Designing a minibinder for an SH3 domain-containing protein

The target is an SH3 domain-containing protein from Cyanobacteriota, or possibly one domain of it.

Target sequence: MKRQTLHPFLTTTLATILFGLTATRLLADPISITSDFSAPVTRSGQSGGAVDSNDCGFVPSAPQEVIQVSERMNYLRMSVESEGENPTLLVKGPNGRFCILADSGDGASMSGVWMPGTYEVYVGDEQGQNHQYTLRLSTQQ

Starting binder sequence: QKKDDEIFIFFFIEGNTLTVMIYDPDGDLYEFEFEKDSKPSLTFKNGKLYMTLDGKTYELTKVQ

The predicted pose of the binder on its target:
């Protein structure tokens, strides 16, 4: 009498599964600004997108950055520098919408008091091109 | 020579009034008052400040 062992390896290459679920397809990672914010934050991305904003160039349909300000910041500087010319900076905040078009340069910046709330930041392009940008948030000039 | 193109924006909410103060690169001050829920749309382009209300765009002039 003999017993034969089957060998069905459920090699679950299902191991495959493990990674599929880590897709980081989520939204842009928020930048959280709290009262002890002291070190600059730098983010990089591609300017421009498919949406014609009419007055702020071409932007993506979703913000490249989301900034969450937990309490009033008496001074916060946001700046963008692009590898191309004519980037735009579009900020949709709790109190209004601001657009800054760079003149003939490759950068734009705004500074001032930031009220608590969520700010959606778009880095656009006046001609609908895409260029690498660097966005910087700082409490220093 | 490149000029500073930095715009300084100051928001102040008191009661139902939103005050927006903007210093342009030349140091000129613009000051506006809105209802706090109005959410103005402001654009700085070619050294000029524009405001959009109800889909219409107005070029803002220096203070009176």
């Amino acid at each position: 009498m003999k017993r034969q062992t089957l060998h069905p390896f459920l090699t679950t290459t299902l191991a495959t599964i493990l990674f599929g679920l880590t897709a980081t397809r989520l939204l842009a990672d928020p930048i959280s600004i709290t009262s002890d914010f002291s070190a600059p934050v730098t983010r990089s991305g591609q300017s421009g997108g498919a949406v014609d904003s009419n007055d702020c160039g071409f932007v993506p349909s979703a913000p490249q950055e989301v900034i969450q300000v937990s309490e009033r910041m008496n001074y916060l500087r946001m700046s963008v520098e692009s590898e191309g010319e004519n980037p735009t900076l579009l900020v949709k905040g709790p109190n209004g919408r601001f657009c800054i078009l760079a003149d003939s340069g490759d950068g734009a910046s705004m500074s001032g008091v930031w009220m608590p709330g969520t700010y959606e930041v778009y880095v656009g392009d006046e001609q609908g091109q895409n260029h690498q940008y660097t966005l910087r948030l700082s409490t220093q000039q | 020579q490149k000029k500073d193109d930095e715009i300084f924006i100051f928001f102040f909410i008191e009661g139902n009034t939103l005050t927006v103060m903007i210093y342009d690169p030349d140091g000129d001050l613009y000051e506006f008052e809105f209802e706090k829920d109005s959410k103005p749309s402001l654009t700085f382009k070619n050294g000029k400040l524009y405001m959009t209300l109800d889909g219409k765009t107005y070029e803002l002039t220096k203070v009176q």

All structures and changes in binding described here are computational predictions, not measurements.

What happens when the starting binder, our first baseline, takes the mutations Val20 to Arg and Pro40 to Ile?

Result: A large predicted loss, so the baseline stays. Val20, in the binder's second strand, only grazes target Phe98, while the loop residue Pro40 forms a backbone hydrogen bond with target Arg97. The variant cannot be placed reliably on the target, so contacts cannot tell us which mutation does the damage.

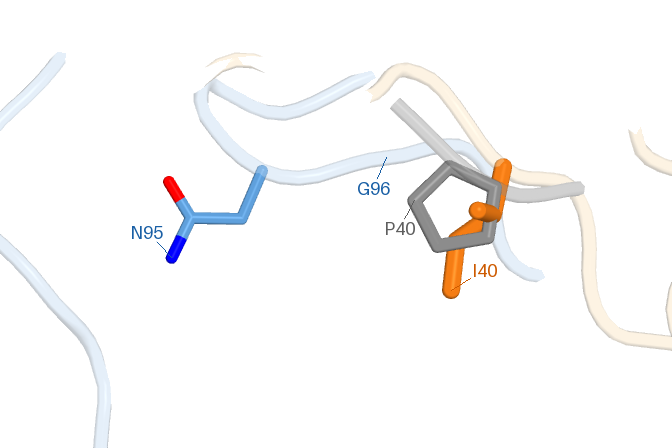
Binder Pro40 to Ile near target Asn95 and Gly96, with the old side chain gray, the new one orange and target residues blue. Throughout, dashed lines are the polar contacts of just the one model drawn; only those that persist from model to model count as bonds in the text.

How does the binder respond to Ile7 to Ser in its first strand?

Result: The model predicts a loss, and Ile7 is retained. It rests against target Ile100 and pairs its backbone with target Ser111. Small, polar serine probably cannot replace that hydrophobic contact, although the variant's position is too uncertain to confirm this.

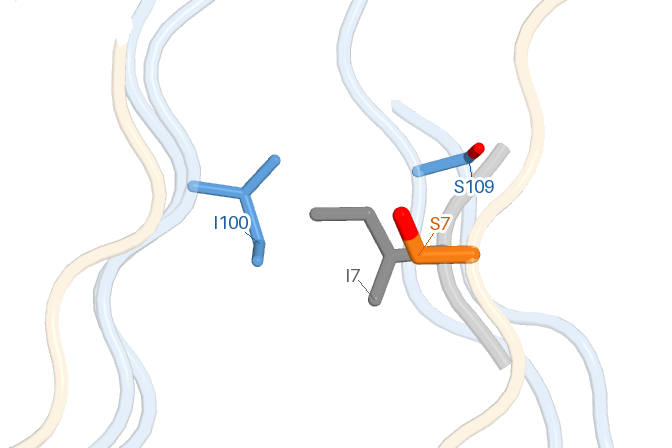
Binder Ile7 to Ser, with target Ile100 and Ser109.

What does Phe44 to Tyr do in the binder's fourth strand?

Result: It brings a predicted gain and sets a new baseline. Tyr44 keeps the backbone hydrogen bonds to target Cys99 and Leu101 and adds packing against target Phe98 and Ile100. Binder Ile7 also picks up contact with Phe98, while binder Phe11 loses it. Tyrosine differs only by a hydroxyl, but its ring seems to sit better on this hydrophobic patch.

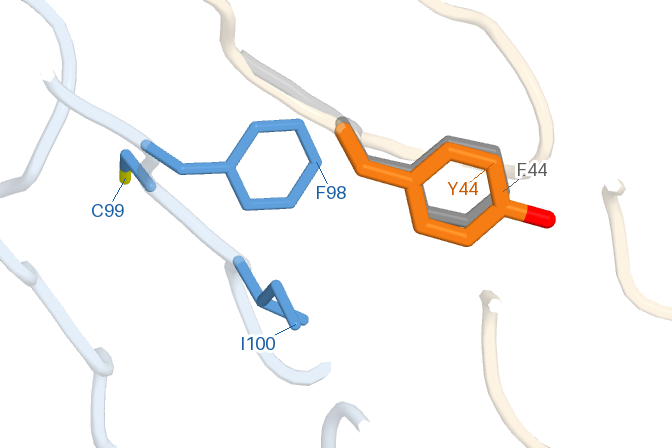
Binder Phe44 to Tyr beside target Phe98, Cys99 and Ile100.

What follows from two binder loop mutations, Lys2 to Arg and Asn46 to Lys?

Result: Predicted binding is about the same, and neither is kept. Position 2 has no lasting target contact with either side chain. Lys46 turns a glancing contact with target Asp103 into packing and a backbone hydrogen bond, while binder Lys39 loses its packing against target Asn95.

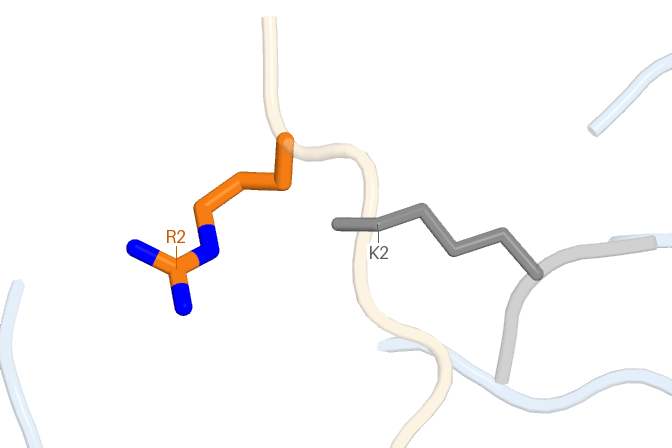
Binder Lys2 to Arg, with the old binder overlaid on the new pose and no target residue near enough to draw.

How does the binder fare with Glu6 to Ser and Leu42 to Pro, in its first and fourth strands?

Result: There is little predicted change, so the baseline holds. Ser6 replaces a salt bridge to target Arg77 with a hydrogen bond. Pro42 still meets target Phe98 but loses backbone pairing with target Arg97, consistent with proline's missing amide hydrogen. The binder shifts, and its Asp4 takes up a salt bridge to Arg77, which may offset these losses.

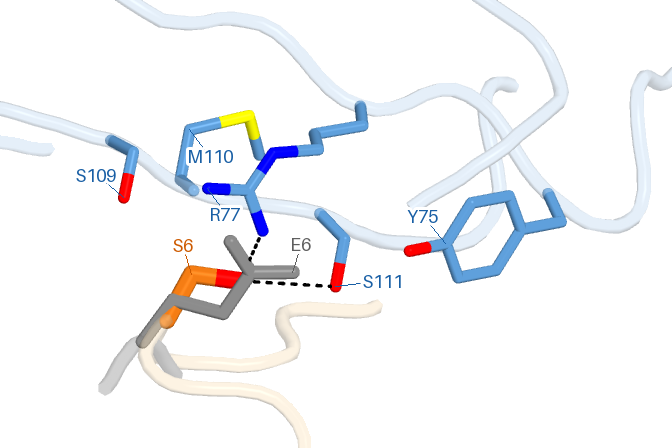
Binder Glu6 to Ser among target Tyr75, Arg77, Ser109 and Ser111.

What comes of Asp4 to Met and Asp5 to Ala, early in the binder's first strand?

Result: A predicted gain, and both join the baseline. Asp4 had no stable partner, and Asp5 only brushed target Ser109. Met4 now lies against target Ser79, Glu81 and Gly107 through Ser109, while Ala5 forms backbone hydrogen bonds with Gly107 and Ser109. Binder Lys3 adds backbone bonds to target Asp106 and Gly107.

Aspartate is a poor strand former, so replacing it plausibly lets the strand pairing run farther, and it also removes negative charge near acidic target residues. The gain comes even though binder Glu6 loses its salt bridge to target Arg77. Neither mutation can be credited alone.

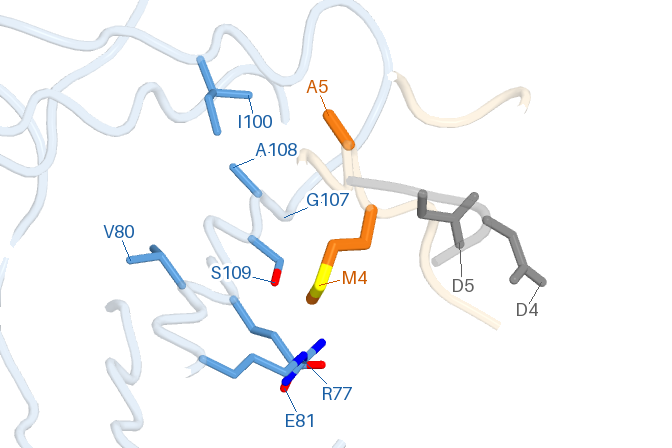
Binder Asp4 to Met and Asp5 to Ala near target Glu81, Gly107, Ala108 and Ser109, with the old binder overlaid on the new pose.

What is the effect of binder Lys2 to Val together with Lys45 to Leu?

Result: The pair gives a predicted loss and is dropped. Lys2 now rests against target Asp106, which Val2 hardly reaches. In the fourth strand, position 45 contacts target Leu101 either way, but binder Thr43 loses a hydrogen bond to target Asp55. Removing positive charges near acidic residues may contribute.

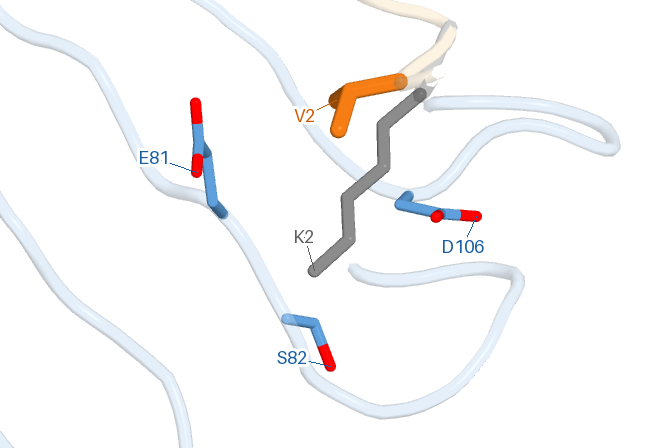
Binder Lys2 to Val, with target Glu81, Ser82 and Asp106.

What if the binder takes Lys2 to Arg and Leu42 to Tyr?

Result: The prediction hardly moves, and the baseline is unchanged. Arg2 forms salt bridges with target Glu81 and Asp106. Tyr42 does what leucine did, contacting target Phe98 and pairing with the backbone of target Arg97 and Cys99. Salt bridges from a chain end may earn little because water competes for the charges.

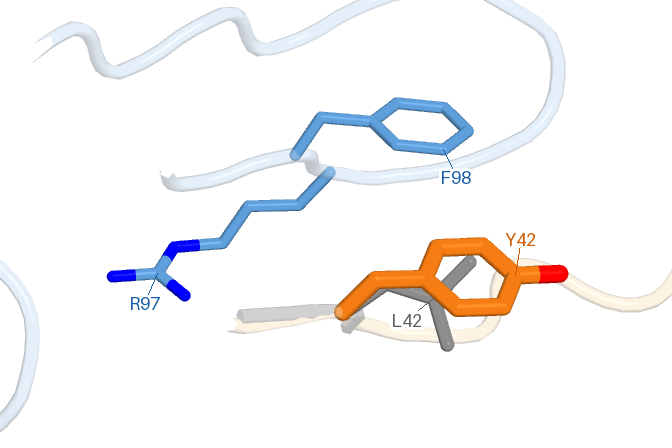
Binder Leu42 to Tyr beside target Arg97 and Phe98.

How do Phe8 to Val and Ser41 to Glu, in the first and fourth strands, affect the binder?

Result: Together they yield a predicted gain and are carried forward. Val8 keeps the contact with target Ser111. Glu41 lies against target Arg97 without serine's hydrogen bond, and binder Glu6 recovers its salt bridge to target Arg77. Valine suits strands, and glutamate may complement Arg97's charge even though no salt bridge appears there. Either mutation, or both, could be responsible.

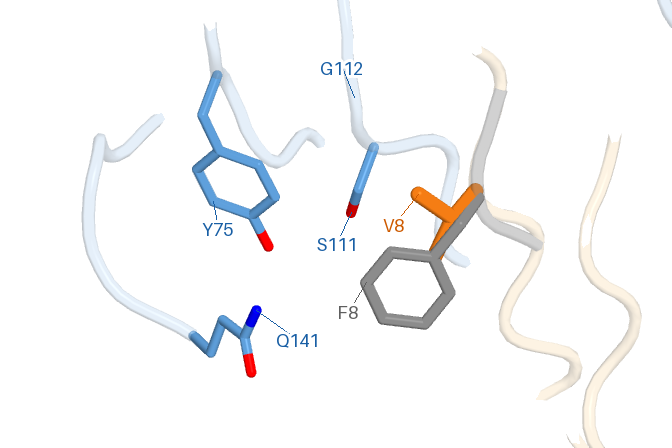
Binder Phe8 to Val near target Tyr75, Ser111, Gly112 and Gln141.

What does binder Lys2 to Arg do on its own?

Result: It is essentially neutral in the model, so Lys2 stays. Arginine preserves the packing against target Asp106 and adds a salt bridge to it. With this mutation isolated, we see that an extra charge pair need not improve predicted binding.

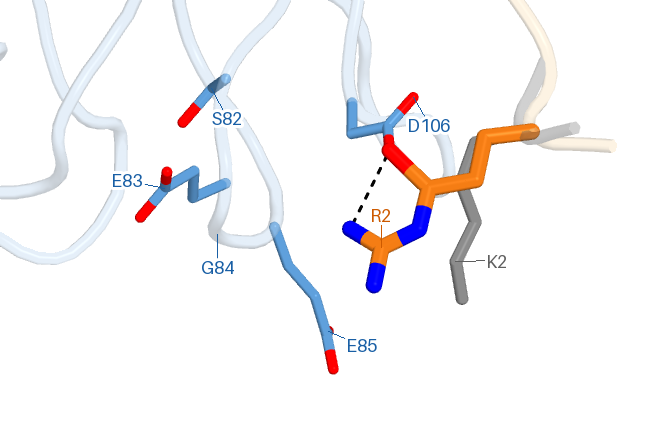
Binder Lys2 to Arg, with target Ser82 through Glu85 and Asp106.

What happens with Leu18 to Phe in the binder's second strand, alongside Lys45 to Ser?

Result: No clear gain or loss is predicted, and neither is adopted. Phe18 makes fuller contact with target Asn95, and Ser45 still meets target Leu101. Binder Ile13 gains contact with target Met115, while binder Phe11 loses both that partner and target Phe98. The packing seems to be redistributed without net benefit.

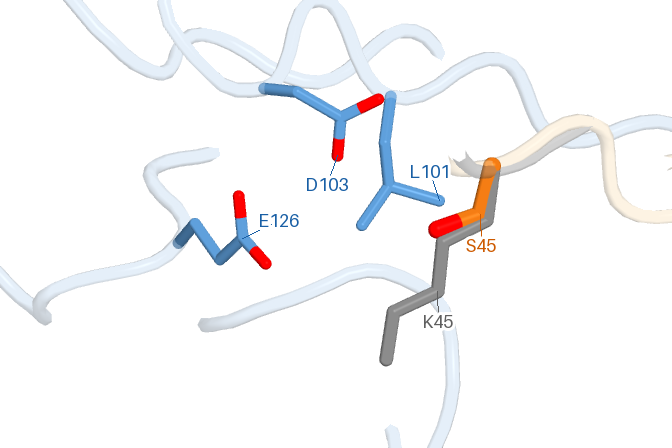
Binder Lys45 to Ser near target Leu101, Asp103 and Glu126.

How does binder Ile7 to Ser play out on the present baseline?

Result: The predicted loss is large, and the variant is discarded. Ser7 only skims target Ile100, and the backbone bonds to target Ser109 and Ser111 disappear. Binder Met4 also loses much of its packing. Binder Ile9 now reaches Ile100, but this does not rescue the variant. A hydrophobic side chain at position 7 appears to anchor the surrounding strand.

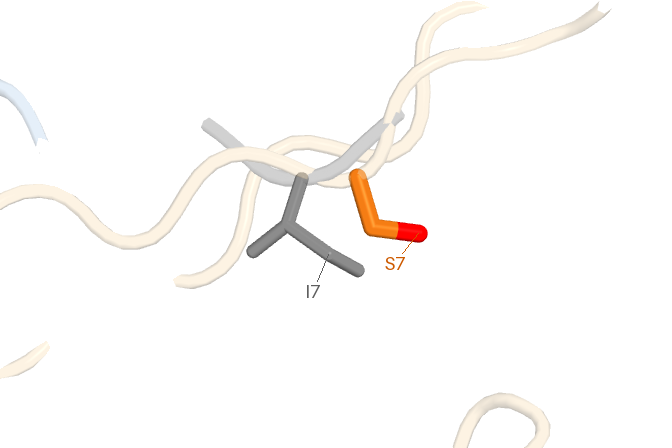
Binder Ile7 to Ser, with the old binder overlaid on the new pose and no target residue within drawing range.

What do Lys39 to Met and Glu41 to Leu do to the binder?

Result: They produce a predicted loss, leaving the baseline in place. Met39 settles against target Pro94, Asn95 and Gly96, which lysine only brushed, and Leu41 still contacts target Arg97. Contacts alone do not explain the loss. One possibility is that a polar or acidic side chain suits the neighborhood of Arg97 better than leucine does.

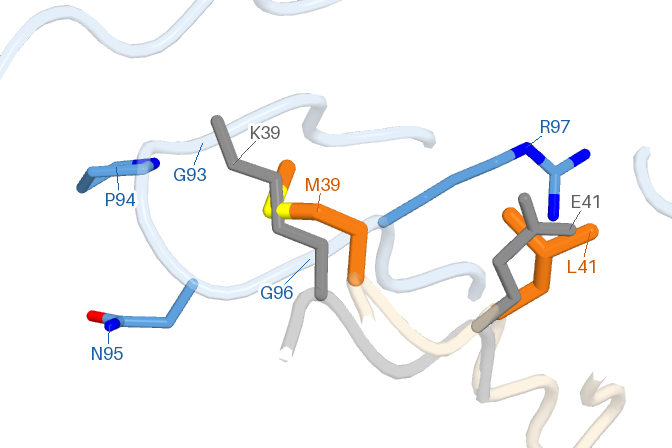
Binder Lys39 to Met and Glu41 to Leu along target Gly93 through Arg97.

How do Ile7 to Leu and Phe11 to Pro work out in the binder's first strand?

Result: The model predicts a gain, and this variant becomes the baseline. Leu7 preserves the contact with target Ile100 and the backbone bonds to target Ser109 and Ser111. Pro11 stays against target Val113 and Met115 but gives up target Asn95 and Phe98, while binder Leu18 gains contact with Asn95. These changes offer no obvious explanation. Proline may stiffen the chain just beyond the paired segment, or leucine may fit better.

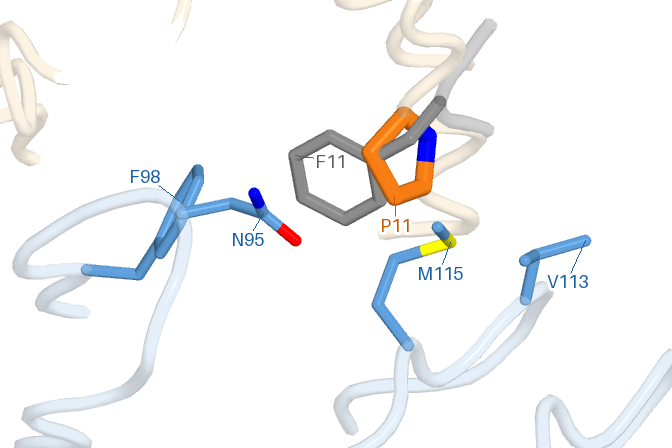
Binder Phe11 to Pro among target Asn95, Phe98, Val113 and Met115.

What comes of pairing Lys2 to Arg with Lys39 to Ile in the binder's loops?

Result: Predicted binding stays level, and both lysines remain. Position 2 has no persistent contact before or after. Ile39 and its binder neighbor Pro40 gain packing against target Gly96, but this small glycine surface apparently offers little reward.

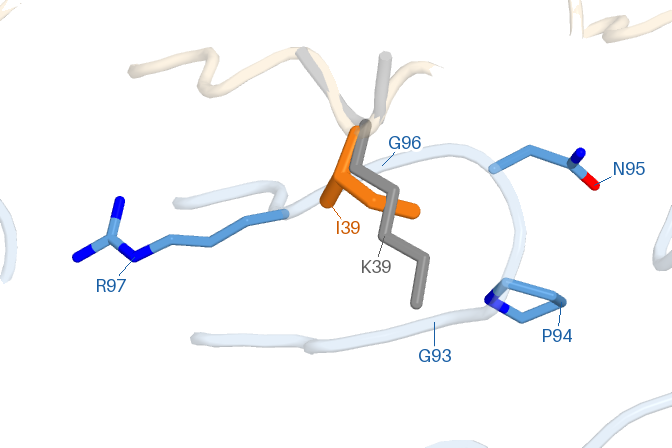
Binder Lys39 to Ile beside target Gly93 through Arg97.

How does binder Lys2 to Arg alone compare with this baseline?

Result: Again there is no appreciable predicted change, and the mutation is left out. Lys2 has no regular partner, and Arg2 only grazes target Asp106, so the swap scarcely alters the interface.

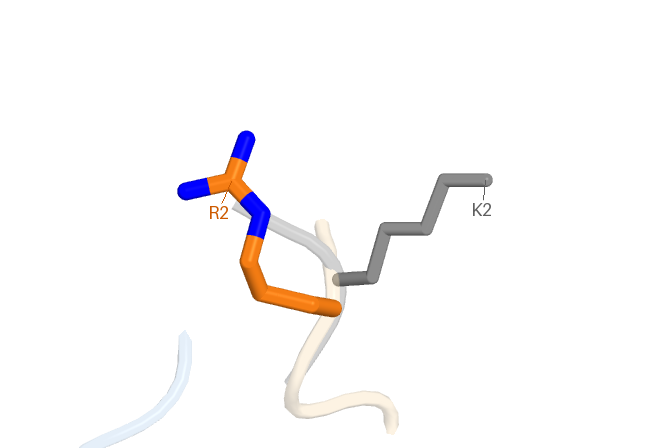
Binder Lys2 to Arg, with no target residue close enough to show.

What happens when the binder carries Leu7 to Phe and Leu42 to Gln?

Result: A predicted loss, so both leucines are retained. Phe7 contacts target Phe98 as well as Ile100, Gln42 still meets Phe98, and both keep their backbone bonds. However, binder Met4 and Glu6 lose packing against target Ser109. The larger ring may disturb the first strand, or polar glutamine may be a poor partner for Phe98. This variant cannot separate the two.

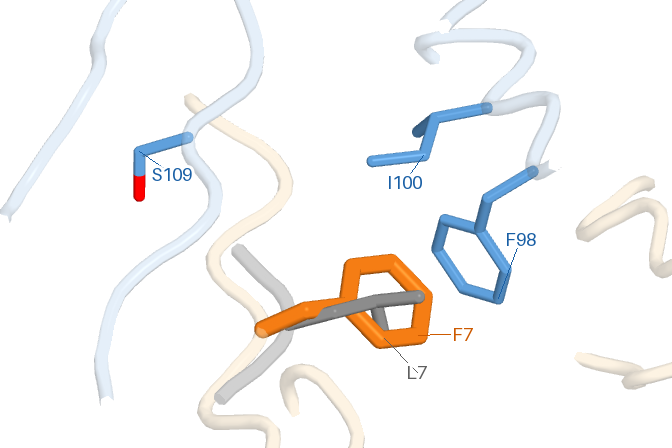
Binder Leu7 to Phe, with target Phe98, Ile100 and Ser109.

What is the effect of Lys2 to Arg combined with Ile9 to Val in the binder?

Result: The prediction is about even, and the baseline stands. Arg2 gains a salt bridge to target Asp106. In the first strand, Val9 retains isoleucine's packing against target Phe98 and Met110 and its backbone bonds to target Ser111 and Val113, suggesting that a slightly smaller branched side chain is enough here.

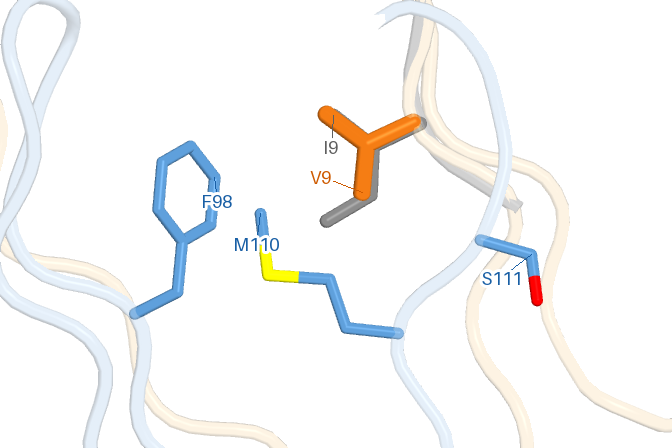
Binder Ile9 to Val near target Phe98, Met110 and Ser111.

The best design overall carries Asp4 to Met, Asp5 to Ala, Ile7 to Leu, Phe8 to Val, Phe11 to Pro, Ser41 to Glu and Phe44 to Tyr. It shows a large predicted gain over the start, and its interface is modelled with confidence.

Final binder sequence: QKKMAELVIFPFIEGNTLTVMIYDPDGDLYEFEFEKDSKPELTYKNGKLYMTLDGKTYELTKVQ

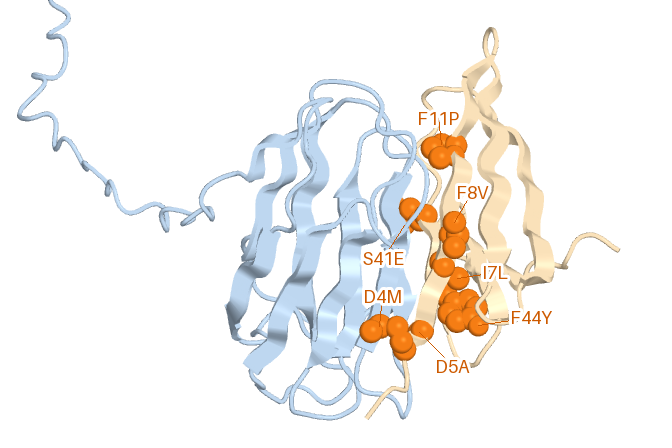
The whole final complex, with the target pale blue, the binder pale orange and side chains that differ from the start as orange spheres.

For this target, the predictions favor a binder that pairs backbone to backbone along two strands. Binder positions 5, 7 and 9 bond with target Gly107, Ser109, Ser111 and Val113, while binder positions 40, 42 and 44 bond with target Arg97, Cys99 and Leu101. Hydrophobic side chains cover target Phe98, Ile100 and Met110: leucine or isoleucine at binder position 7, isoleucine or valine at 9, and tyrosine at 44. Leucine serves at 42, though tyrosine and proline are tolerated in the combinations tried.

On evidence from paired mutations, the predictions also favor binder Met4 with Ala5, Val8 with Glu41, and Leu7 with Pro11. Binder Glu6 and Glu41 place negative charge beside target Arg77 and Arg97, respectively.

The clearest thing to avoid is serine at binder position 7. The model also disfavors the binder pairs Arg20 with Ile40, Val2 with Leu45, Met39 with Leu41, and Phe7 with Gln42. Variants that add contacts through new side chains at binder loop positions 2, 39 and 46 bring no predicted gain, so the two pairing strands deserve attention first.